# Stepwise changes to a nanobody against polyhydroxyalkanoic acid synthase

The target was polyhydroxyalkanoic acid synthase from Pseudomonadota, possibly a single domain of it.

Target sequence: MSNFVIHREHGISKAQAFEITEDWIVSAEKDYKMHCDVVRSDEQIRVNFSRAGVTGTLTVDDKVFDMQAKLGFLFKSFLPLIEKTVNQNLDNALQAVKDR

Starting nanobody, numbered sequentially along the chain: QVQLQESGGGLVQAGGSLRLSCKASGISVDDLLVTWYRQAPGKERELVALIIIFGVTYTVDSVKGRFTISRDNVQNTVYLEMNNLKPEDTAVYYCNARPYVNQRDYWGQGTQVTVSS

Modelled complex:
Amino acid sequence: MSNFVIHREHGISKAQAFEITEDWIVSAEKDYKMHCDVVRSDEQIRVNFSRAGVTGTLTVDDKVFDMQAKLGFLFKSFLPLIEKTVNQNLDNALQAVKDR
Amino acid sequence: QVQLQESGGGLVQAGGSLRLSCKASGISVDDLLVTWYRQAPGKERELVALIIIFGVTYTVDSVKGRFTISRDNVQNTVYLEMNNLKPEDTAVYYCNARPYVNQRDYWGQGTQVTVSS
């Protein structure tokens, strides 16, 4: 298993960050076939996600998006590409919220 | 049992378009790294494009902006959309699939793409 980490300060409101997180949970279950166990509080959302070849945790609070995941060995050569794509998707989501 | 079937090749004039299909059976395309390769006569097989988890795609520079890889999980098919084709794109195109959870490779039989001047 290869470790995959994204840590991003988001600079938007907690409510907006939670909205992005809830949209991601929907996509993860629908589009990526993940099982998500979600713990919600006033201070943070924590998502434990899993599927064949991927396990991890997304934690989102008023300041950061933090993803820690373990990817199957096949993904090792693709970690830079996956990281670039995930960061671009997060950039796009953050920009969309800021443009509103 | 995993099987791959390519289709969509043919003869096209330069500047034209084709869409190649790689239909999988025995496993969902959502669980696969799918890579398109091509091999021109007398040349080594070369990677063209791939698609993997999270919608992550890659295309080589020589076809970037002209070729697009995508996945349709309803049809259980990976597509290679090829636009603005050039004679140098002439090759046999192969799809390769690798399941995320093992290290097996699966290959299609290939489909010929011929681009005329």
């Amino acid at each position: 298993m290869s470790n995959f980490v994204i840590h991003r300060e988001h600079g938007i409101s907690k409510a907006q960050a939670f909205e992005i997180t809830e949209d991601w949970i929907v996509s993860a279950e629908k589009d990526y076939k993940m099982h998500c166990d979600v713990v919600r509080s006033d201070e943070q959302i924590r998502v434990n996600f899993s599927r064949a070849g991927v396990t991890g945790t997304l934690t989102v609070d008023d300041k950061v998006f933090d993803m820690q995941a373990k990817l199957g060995f096949l993904f090792k050569s693709f970690l830079p590409l996956i990281e670039k794509t995930v960061n671009q998707n997060l950039d796009n989501a953050l920009q969309a919220v800021k443009d509103r | 049992q995993v099987q791959l079937q390519e289709s969509g090749g043919g003869l096209v004039q330069a500047g034209g378009s084709l869409r190649l299909s790689c239909k999988a059976s025995g496993i969902s395309v959502d669980d696969l790294l799918v890579t398109w390769y091509r091999q021109a006569p007398g040349k080594e097989r070369e990677l063209v494009a791939l698609i993997i988890i999270f919608g992550v795609t890659y295309t080589v520079d020589s076809v970037k902006g002209r070729f697009t890889i995508s996945r349709d999980n309803v049809q259980n098919t990976v597509y290679l959309e090829m636009n603005n084709l050039k004679p140098e794109d002439t090759a046999v195109y192969y799809c390769n699939a690798r399941p995320y959870v093992n290290q097996r490779d699966y290959w299609g039989q290939g489909t010929q793409v011929t681009v005329s001047s």

All structures and effects on binding were computed predictions, not measurements.

## Step 1: Val56Leu/Pro99Asp

With Val56Leu/Pro99Asp, the predicted verdict for binding was improvement, and this variant became the parent, the design on which further replacements were made. In the binder's CDR2 loop, Val56 had rested on target helix residues Leu81, Ile82 and Thr85. The pose shifted, and the longer Leu56 lay further along that helix, against Val86 and Asn89. Binder position 99, in CDR3, only grazed the target before and after. Leucine therefore seemed the likelier contributor, although neither replacement was tried alone.

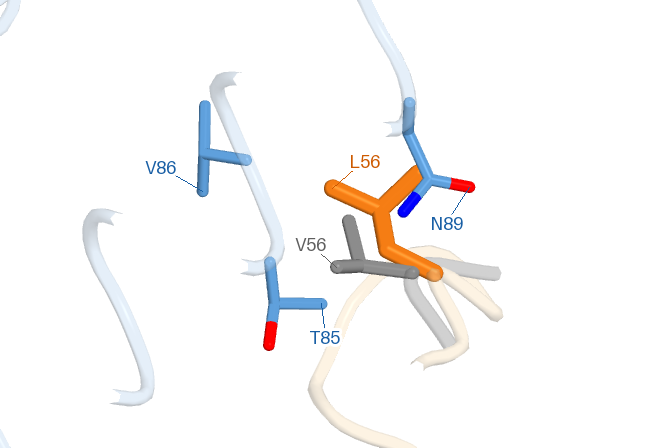
Val56Leu near target Thr85, Val86 and Asn89, with the old binder laid onto the new pose, the old side chain gray, the new one orange and target residues blue. Here and below, any dashes link polar atoms that lie close in one sampled model; some don't hold up in repeat predictions, and the text doesn't count them.

## Step 2: Leu56Val/Arg98Glu

Introducing Leu56Val/Arg98Glu greatly decreased predicted affinity, so the parent was kept. Binder Arg98, in CDR3, had lain across target Leu74, Phe75 and Phe78. Arginine's long chain and flat end can cover nonpolar groups, a job the shorter, negative glutamate does poorly. However, the variant could not be placed reliably on the target, so its contacts were unknown, and either replacement could have been responsible.

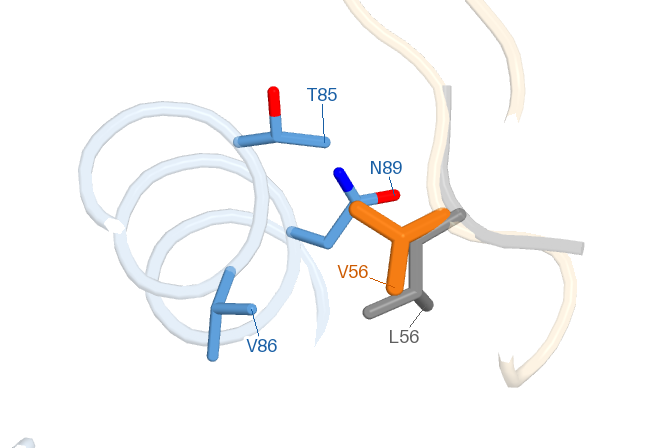
Leu56Val near target Thr85, Val86 and Asn89, with the variant laid onto the parent's pose.

## Step 3: Ile52Leu/Ile53Tyr

Predicted binding by the Ile52Leu/Ile53Tyr variant trailed that of the parent. In CDR2, Leu52 still touched target Ile82 and Thr85. Binder Ile53 had nestled among target Tyr32, Met34, Arg51 and Val54, whereas tyrosine met Val54 and Phe75 and formed hydrogen bonds with Arg51 and Gly53. Next door, binder Phe54 lost its contact with target Trp24 and its backbone hydrogen bond to Tyr32. The new bonds apparently did not repay the disturbed packing.

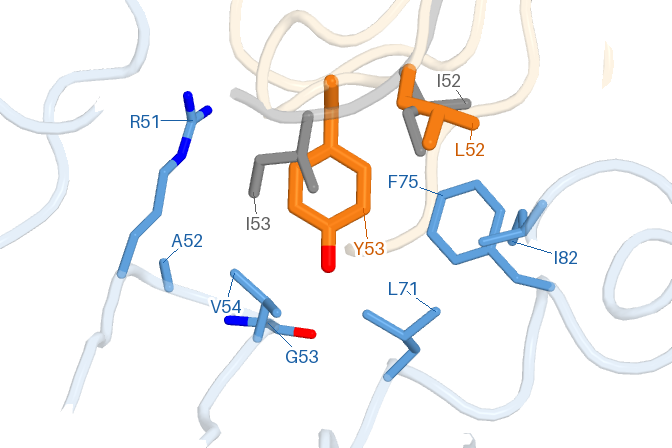
Ile52Leu/Ile53Tyr near target Arg51, Gly53, Val54, Phe75 and Ile82, with the old binder laid onto the new pose.

## Step 4: Ile53Val/Asp99Leu

With Ile53Val/Asp99Leu, modelled binding went down sharply. The smaller Val53 retained target Arg51 but no longer reached Tyr32, Met34 or Val54, and binder Phe54 again came away from target Trp24. Binder Leu99 found no steady partner. An underfilled space at position 53 was a plausible cause, though an effect of Leu99 on CDR3 could not be excluded.

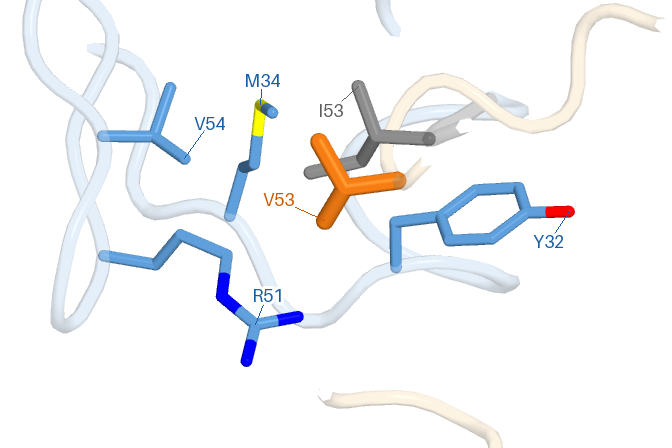
Ile53Val among target Tyr32, Met34, Arg51 and Val54.

## Step 5: Asp30Leu

For Asp30Leu, the computed verdict was improvement, and the variant became the parent. In CDR1, Asp30 had formed a salt bridge with target Lys33. Leucine gave this up and settled against target Tyr32, keeping the backbone hydrogen bond to Arg51, while binder Tyr100 gained contact with target Gly53. Salt bridges must compete with water, so covering an aromatic ring may have been worth more.

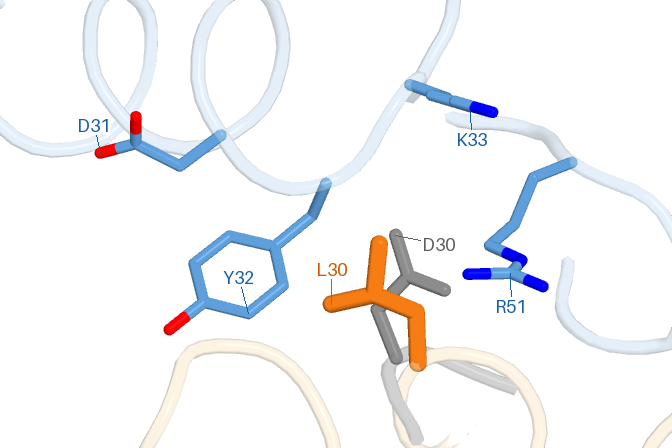
Asp30Leu beside target Asp31, Tyr32, Lys33 and Arg51.

## Step 6: Ile53Tyr/Leu56Val

Introducing Ile53Tyr/Leu56Val lowered expected affinity steeply. Binder Tyr53 traded target Arg51 for Phe75, and Val56 returned to target Leu81, Ile82 and Thr85. The pose shifted, costing binder Leu30 its backbone bond to target Arg51 and binder Leu33 its hold on target Phe75 and Ile82. Both replacements had appeared in earlier losing pairs, which cast suspicion on each without isolating either.

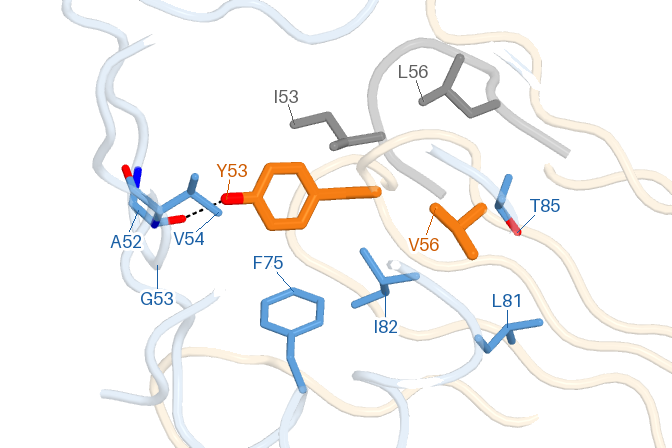
Ile53Tyr/Leu56Val with target Val54, Phe75, Leu81, Ile82 and Thr85.

## Step 7: Ile52Leu

Modelled binding by the Ile52Leu variant fell short of the parent's. Binder Ile52 had touched target Thr85, and leucine added Ile82. Elsewhere, however, binder Leu30 and Gly55 lost their links to target Tyr32, and binder Phe54 left target Ala28. Leucine branches further from the backbone than isoleucine, and that difference in shape may have unsettled the loop.

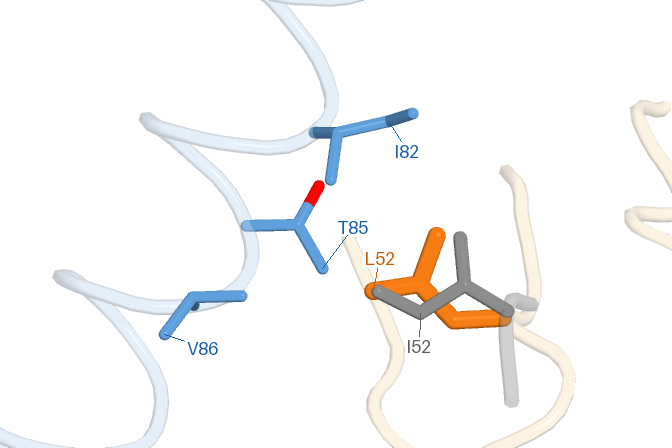
Ile52Leu against target Ile82, Thr85 and Val86.

## Step 8: Ile52Phe

With Ile52Phe, predicted binding dropped a long way. The ring reached target Leu71 and Ile82 in place of Thr85, while binder Phe54 lost its contacts with target Ala28 and Tyr32. As with leucine, new contacts at position 52 seemed to come at the neighbours' expense.

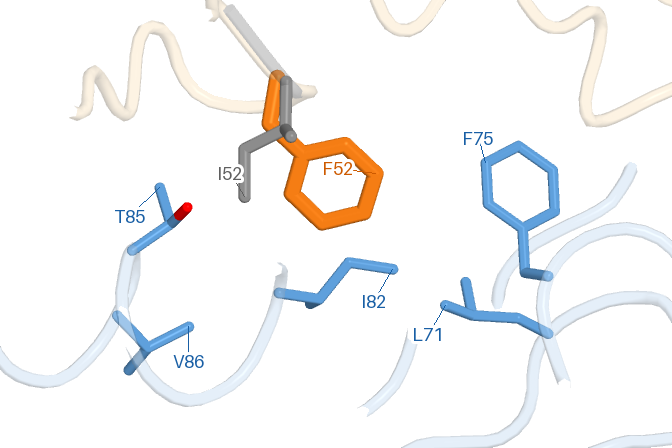
Ile52Phe among target Leu71, Phe75, Ile82, Thr85 and Val86.

## Step 9: Gly55Asp/Gln103Leu

The predicted verdict on Gly55Asp/Gln103Leu was impairment. In CDR3, Gln103 had hydrogen-bonded to the backbone of target Phe73 and Leu74. Leucine stayed against target Gly72 and Leu74 but had no amide to make those bonds. In CDR2, Asp55 hydrogen-bonded to target Tyr32, as glycine's backbone had, although binder Phe54 and Arg71 lost their bonds to it. The missing amide was a reasonable suspect, but the pair left the blame unresolved.

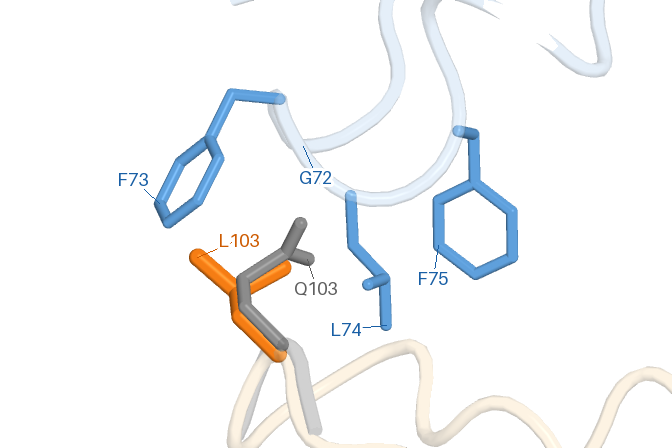
Gln103Leu beside target Gly72, Phe73, Leu74 and Phe75.

## Step 10: Asp31Tyr

Introducing Asp31Tyr into the binder left its computed affinity about unchanged, and the parent was retained. This CDR1 aspartate had formed a salt bridge with target Arg51, and tyrosine leaned on the same residue instead. Aromatic rings pair well with arginine, so one interaction may have roughly replaced the other.

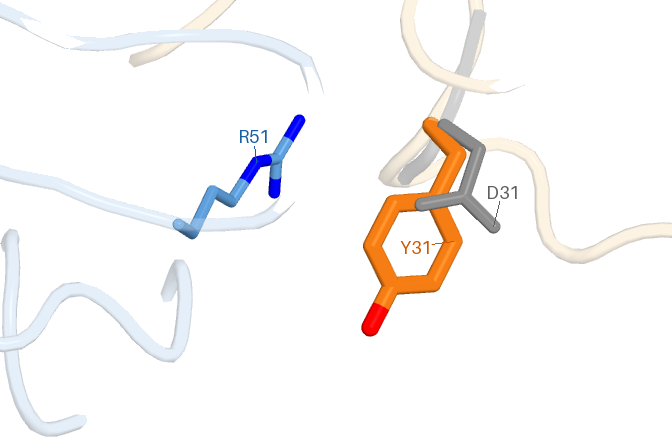
Asp31Tyr next to target Arg51.

## Step 11: Leu30Gly

The Leu30Gly variant lagged behind the parent in predicted binding. Glycine preserved the backbone bond to target Arg51 but had no side chain to cover Tyr32, and binder Tyr100 lost touch with target Gly53 and Leu71. Together with step 5, this suggested that leucine itself was useful, beyond removing a charge.

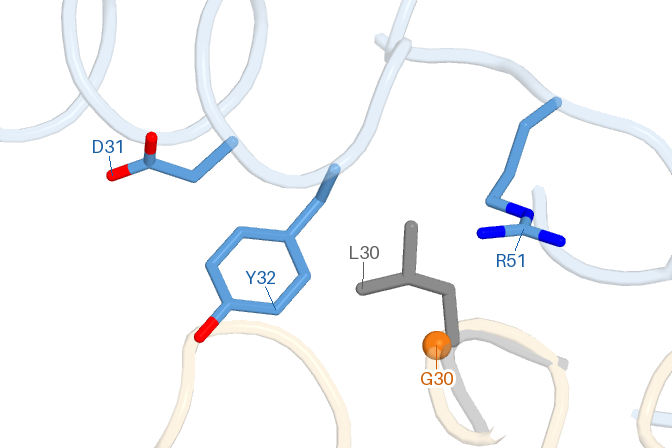
Leu30Gly near target Asp31, Tyr32 and Arg51.

## Step 12: Gly55Met/Gln103Asn

Expected binding went down heavily with Gly55Met/Gln103Asn. Binder Met55 kept the backbone bond to target Tyr32. Binder Asn103 touched only target Gly72, without the bonds to Phe73 and Leu74. Asparagine carries glutamine's amide on a shorter chain, so reach probably mattered, though methionine may have contributed to the loss.

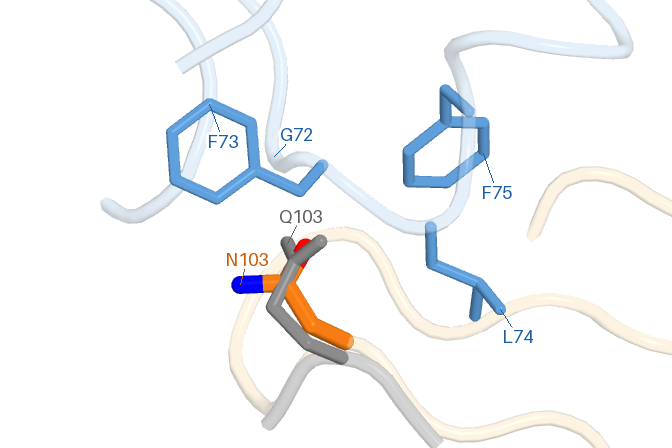
Gln103Asn beside target Gly72, Phe73, Leu74 and Phe75.

## Step 13: Asp105Pro

For Asp105Pro, the modelled verdict was impairment. This CDR3 position merely brushed target Leu74 in both designs, so its own contacts did not explain the result. Binder Gly55 and Arg71 lost hydrogen bonds to target Tyr32, perhaps an indirect effect of proline constraining the backbone.

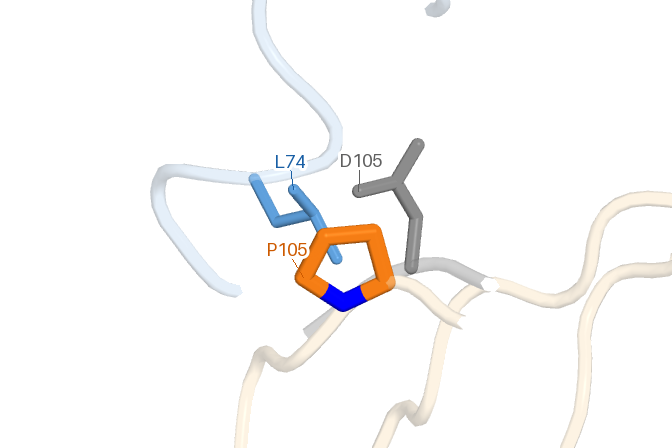
Asp105Pro near target Leu74.

## Step 14: Val101Tyr

Introducing Val101Tyr cut predicted affinity severely. Both side chains at this CDR3 position touched target Ala52, which offered no direct explanation. Further away, binder Leu30 and Gly55 lost their links to target Tyr32, and binder Phe54 left target Ala28. Accommodating the large ring may have displaced the other loops.

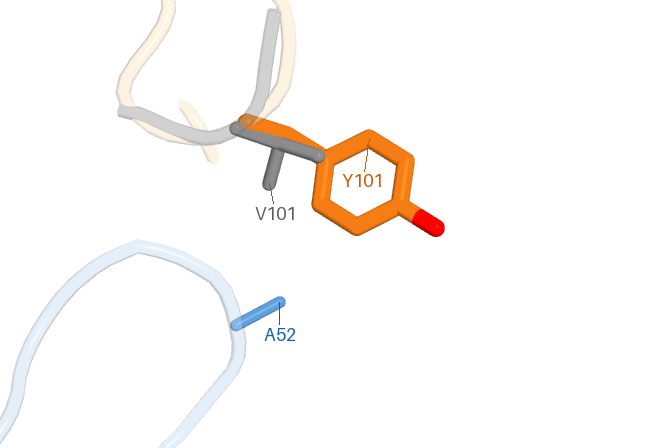
Val101Tyr against target Ala52.

## Step 15: Leu33Ile/Gly55Lys

Computed binding by the Leu33Ile/Gly55Lys variant trailed far behind the parent's. In CDR1, Ile33 kept target Phe75 and Phe78 but lost Ile82. Binder Lys55 retained the backbone bond to target Tyr32 and added a salt bridge with target Asp31, yet binder Ile53, Tyr100 and Val101 all shed contacts. The lost packing, whichever replacement caused it, probably outweighed the new charge pair.

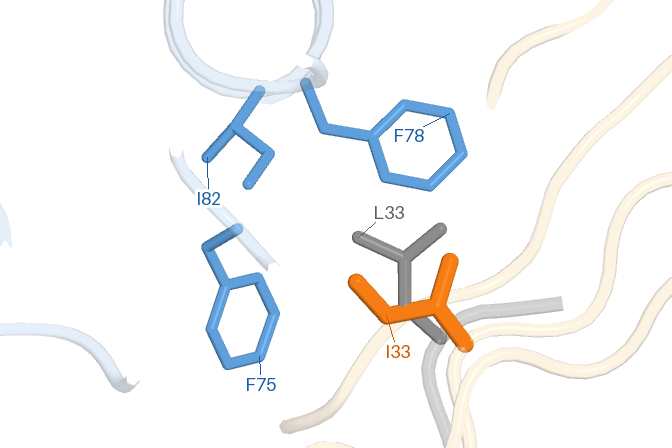
Leu33Ile among target Phe75, Phe78 and Ile82.

## Step 16: Phe54Trp/Gly55Asp

With Phe54Trp/Gly55Asp, predicted binding went up, and both replacements were kept. Binder Phe54 had sat among target Trp24, Ala28, Tyr32 and Met34. The larger tryptophan gave up Ala28 and the backbone bond to Tyr32 but reached target strand residues Phe49 and Met67. Binder Asp55 lay against target Tyr32 and hydrogen-bonded to it. Fuller occupation of a hydrophobic pocket was a plausible explanation, though tryptophan was never tried alone.

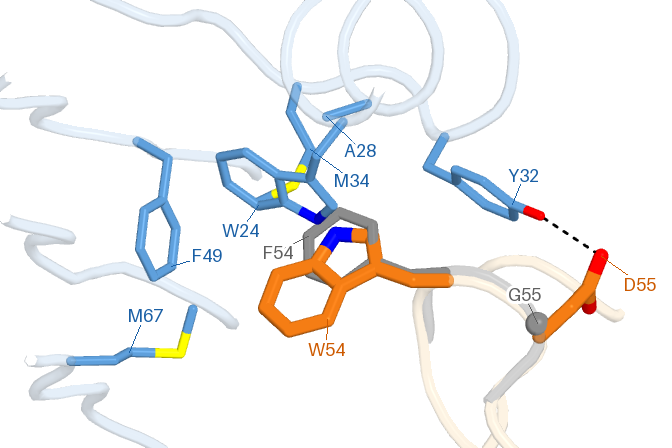
Phe54Trp/Gly55Asp with target Trp24, Ala28, Tyr32, Met34, Phe49 and Met67.

## The resulting design

The best design carried Asp30Leu/Phe54Trp/Gly55Asp/Val56Leu/Pro99Asp. It was predicted to bind far better than the starting nanobody, with a confidently modelled interface.

Final sequence: QVQLQESGGGLVQAGGSLRLSCKASGISVLDLLVTWYRQAPGKERELVALIIIWDLTYTVDSVKGRFTISRDNVQNTVYLEMNNLKPEDTAVYYCNARDYVNQRDYWGQGTQVTVSS

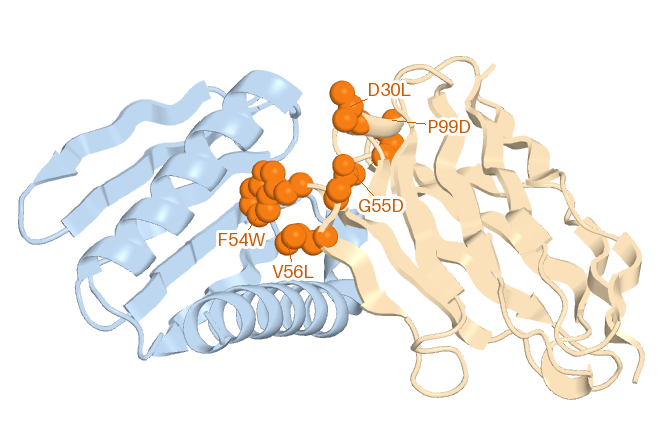
The whole final complex, with the target pale blue, the binder pale orange and side chains that differ from the start as orange spheres.

## What this target wanted from a binder

The predictions favored a closely fitted, hydrophobic CDR2: Ile52 and Leu56 along the target helix bearing Thr85 and Asn89, Ile53 against target Val54, and a large aromatic, Trp54, in the pocket by target Trp24. Binder Asp55 was accepted alongside that tryptophan. In CDR1 they favored nonpolar Leu30 over target Tyr32, with binder Leu33 spanning target Phe75, Phe78 and Ile82. Binder position 31 could face target Arg51 with either aspartate or tyrosine.

In CDR3, the preferred designs kept Arg98 and Tyr100 over the nonpolar patch around target Phe75, a compact Val101 beside target Ala52, and the long amide of Gln103 bonded to the target backbone.

The predictions disfavored glycine at binder position 30, leucine or phenylalanine at 52, tyrosine at 101 and proline at 105. On the weaker evidence of paired replacements, they also argued against resizing Ile53, shortening Leu56, placing methionine or lysine at 55, or replacing Leu33, Arg98 or Gln103. Extra hydrogen bonds and salt bridges were generally not rewarded when existing packing was lost along the way.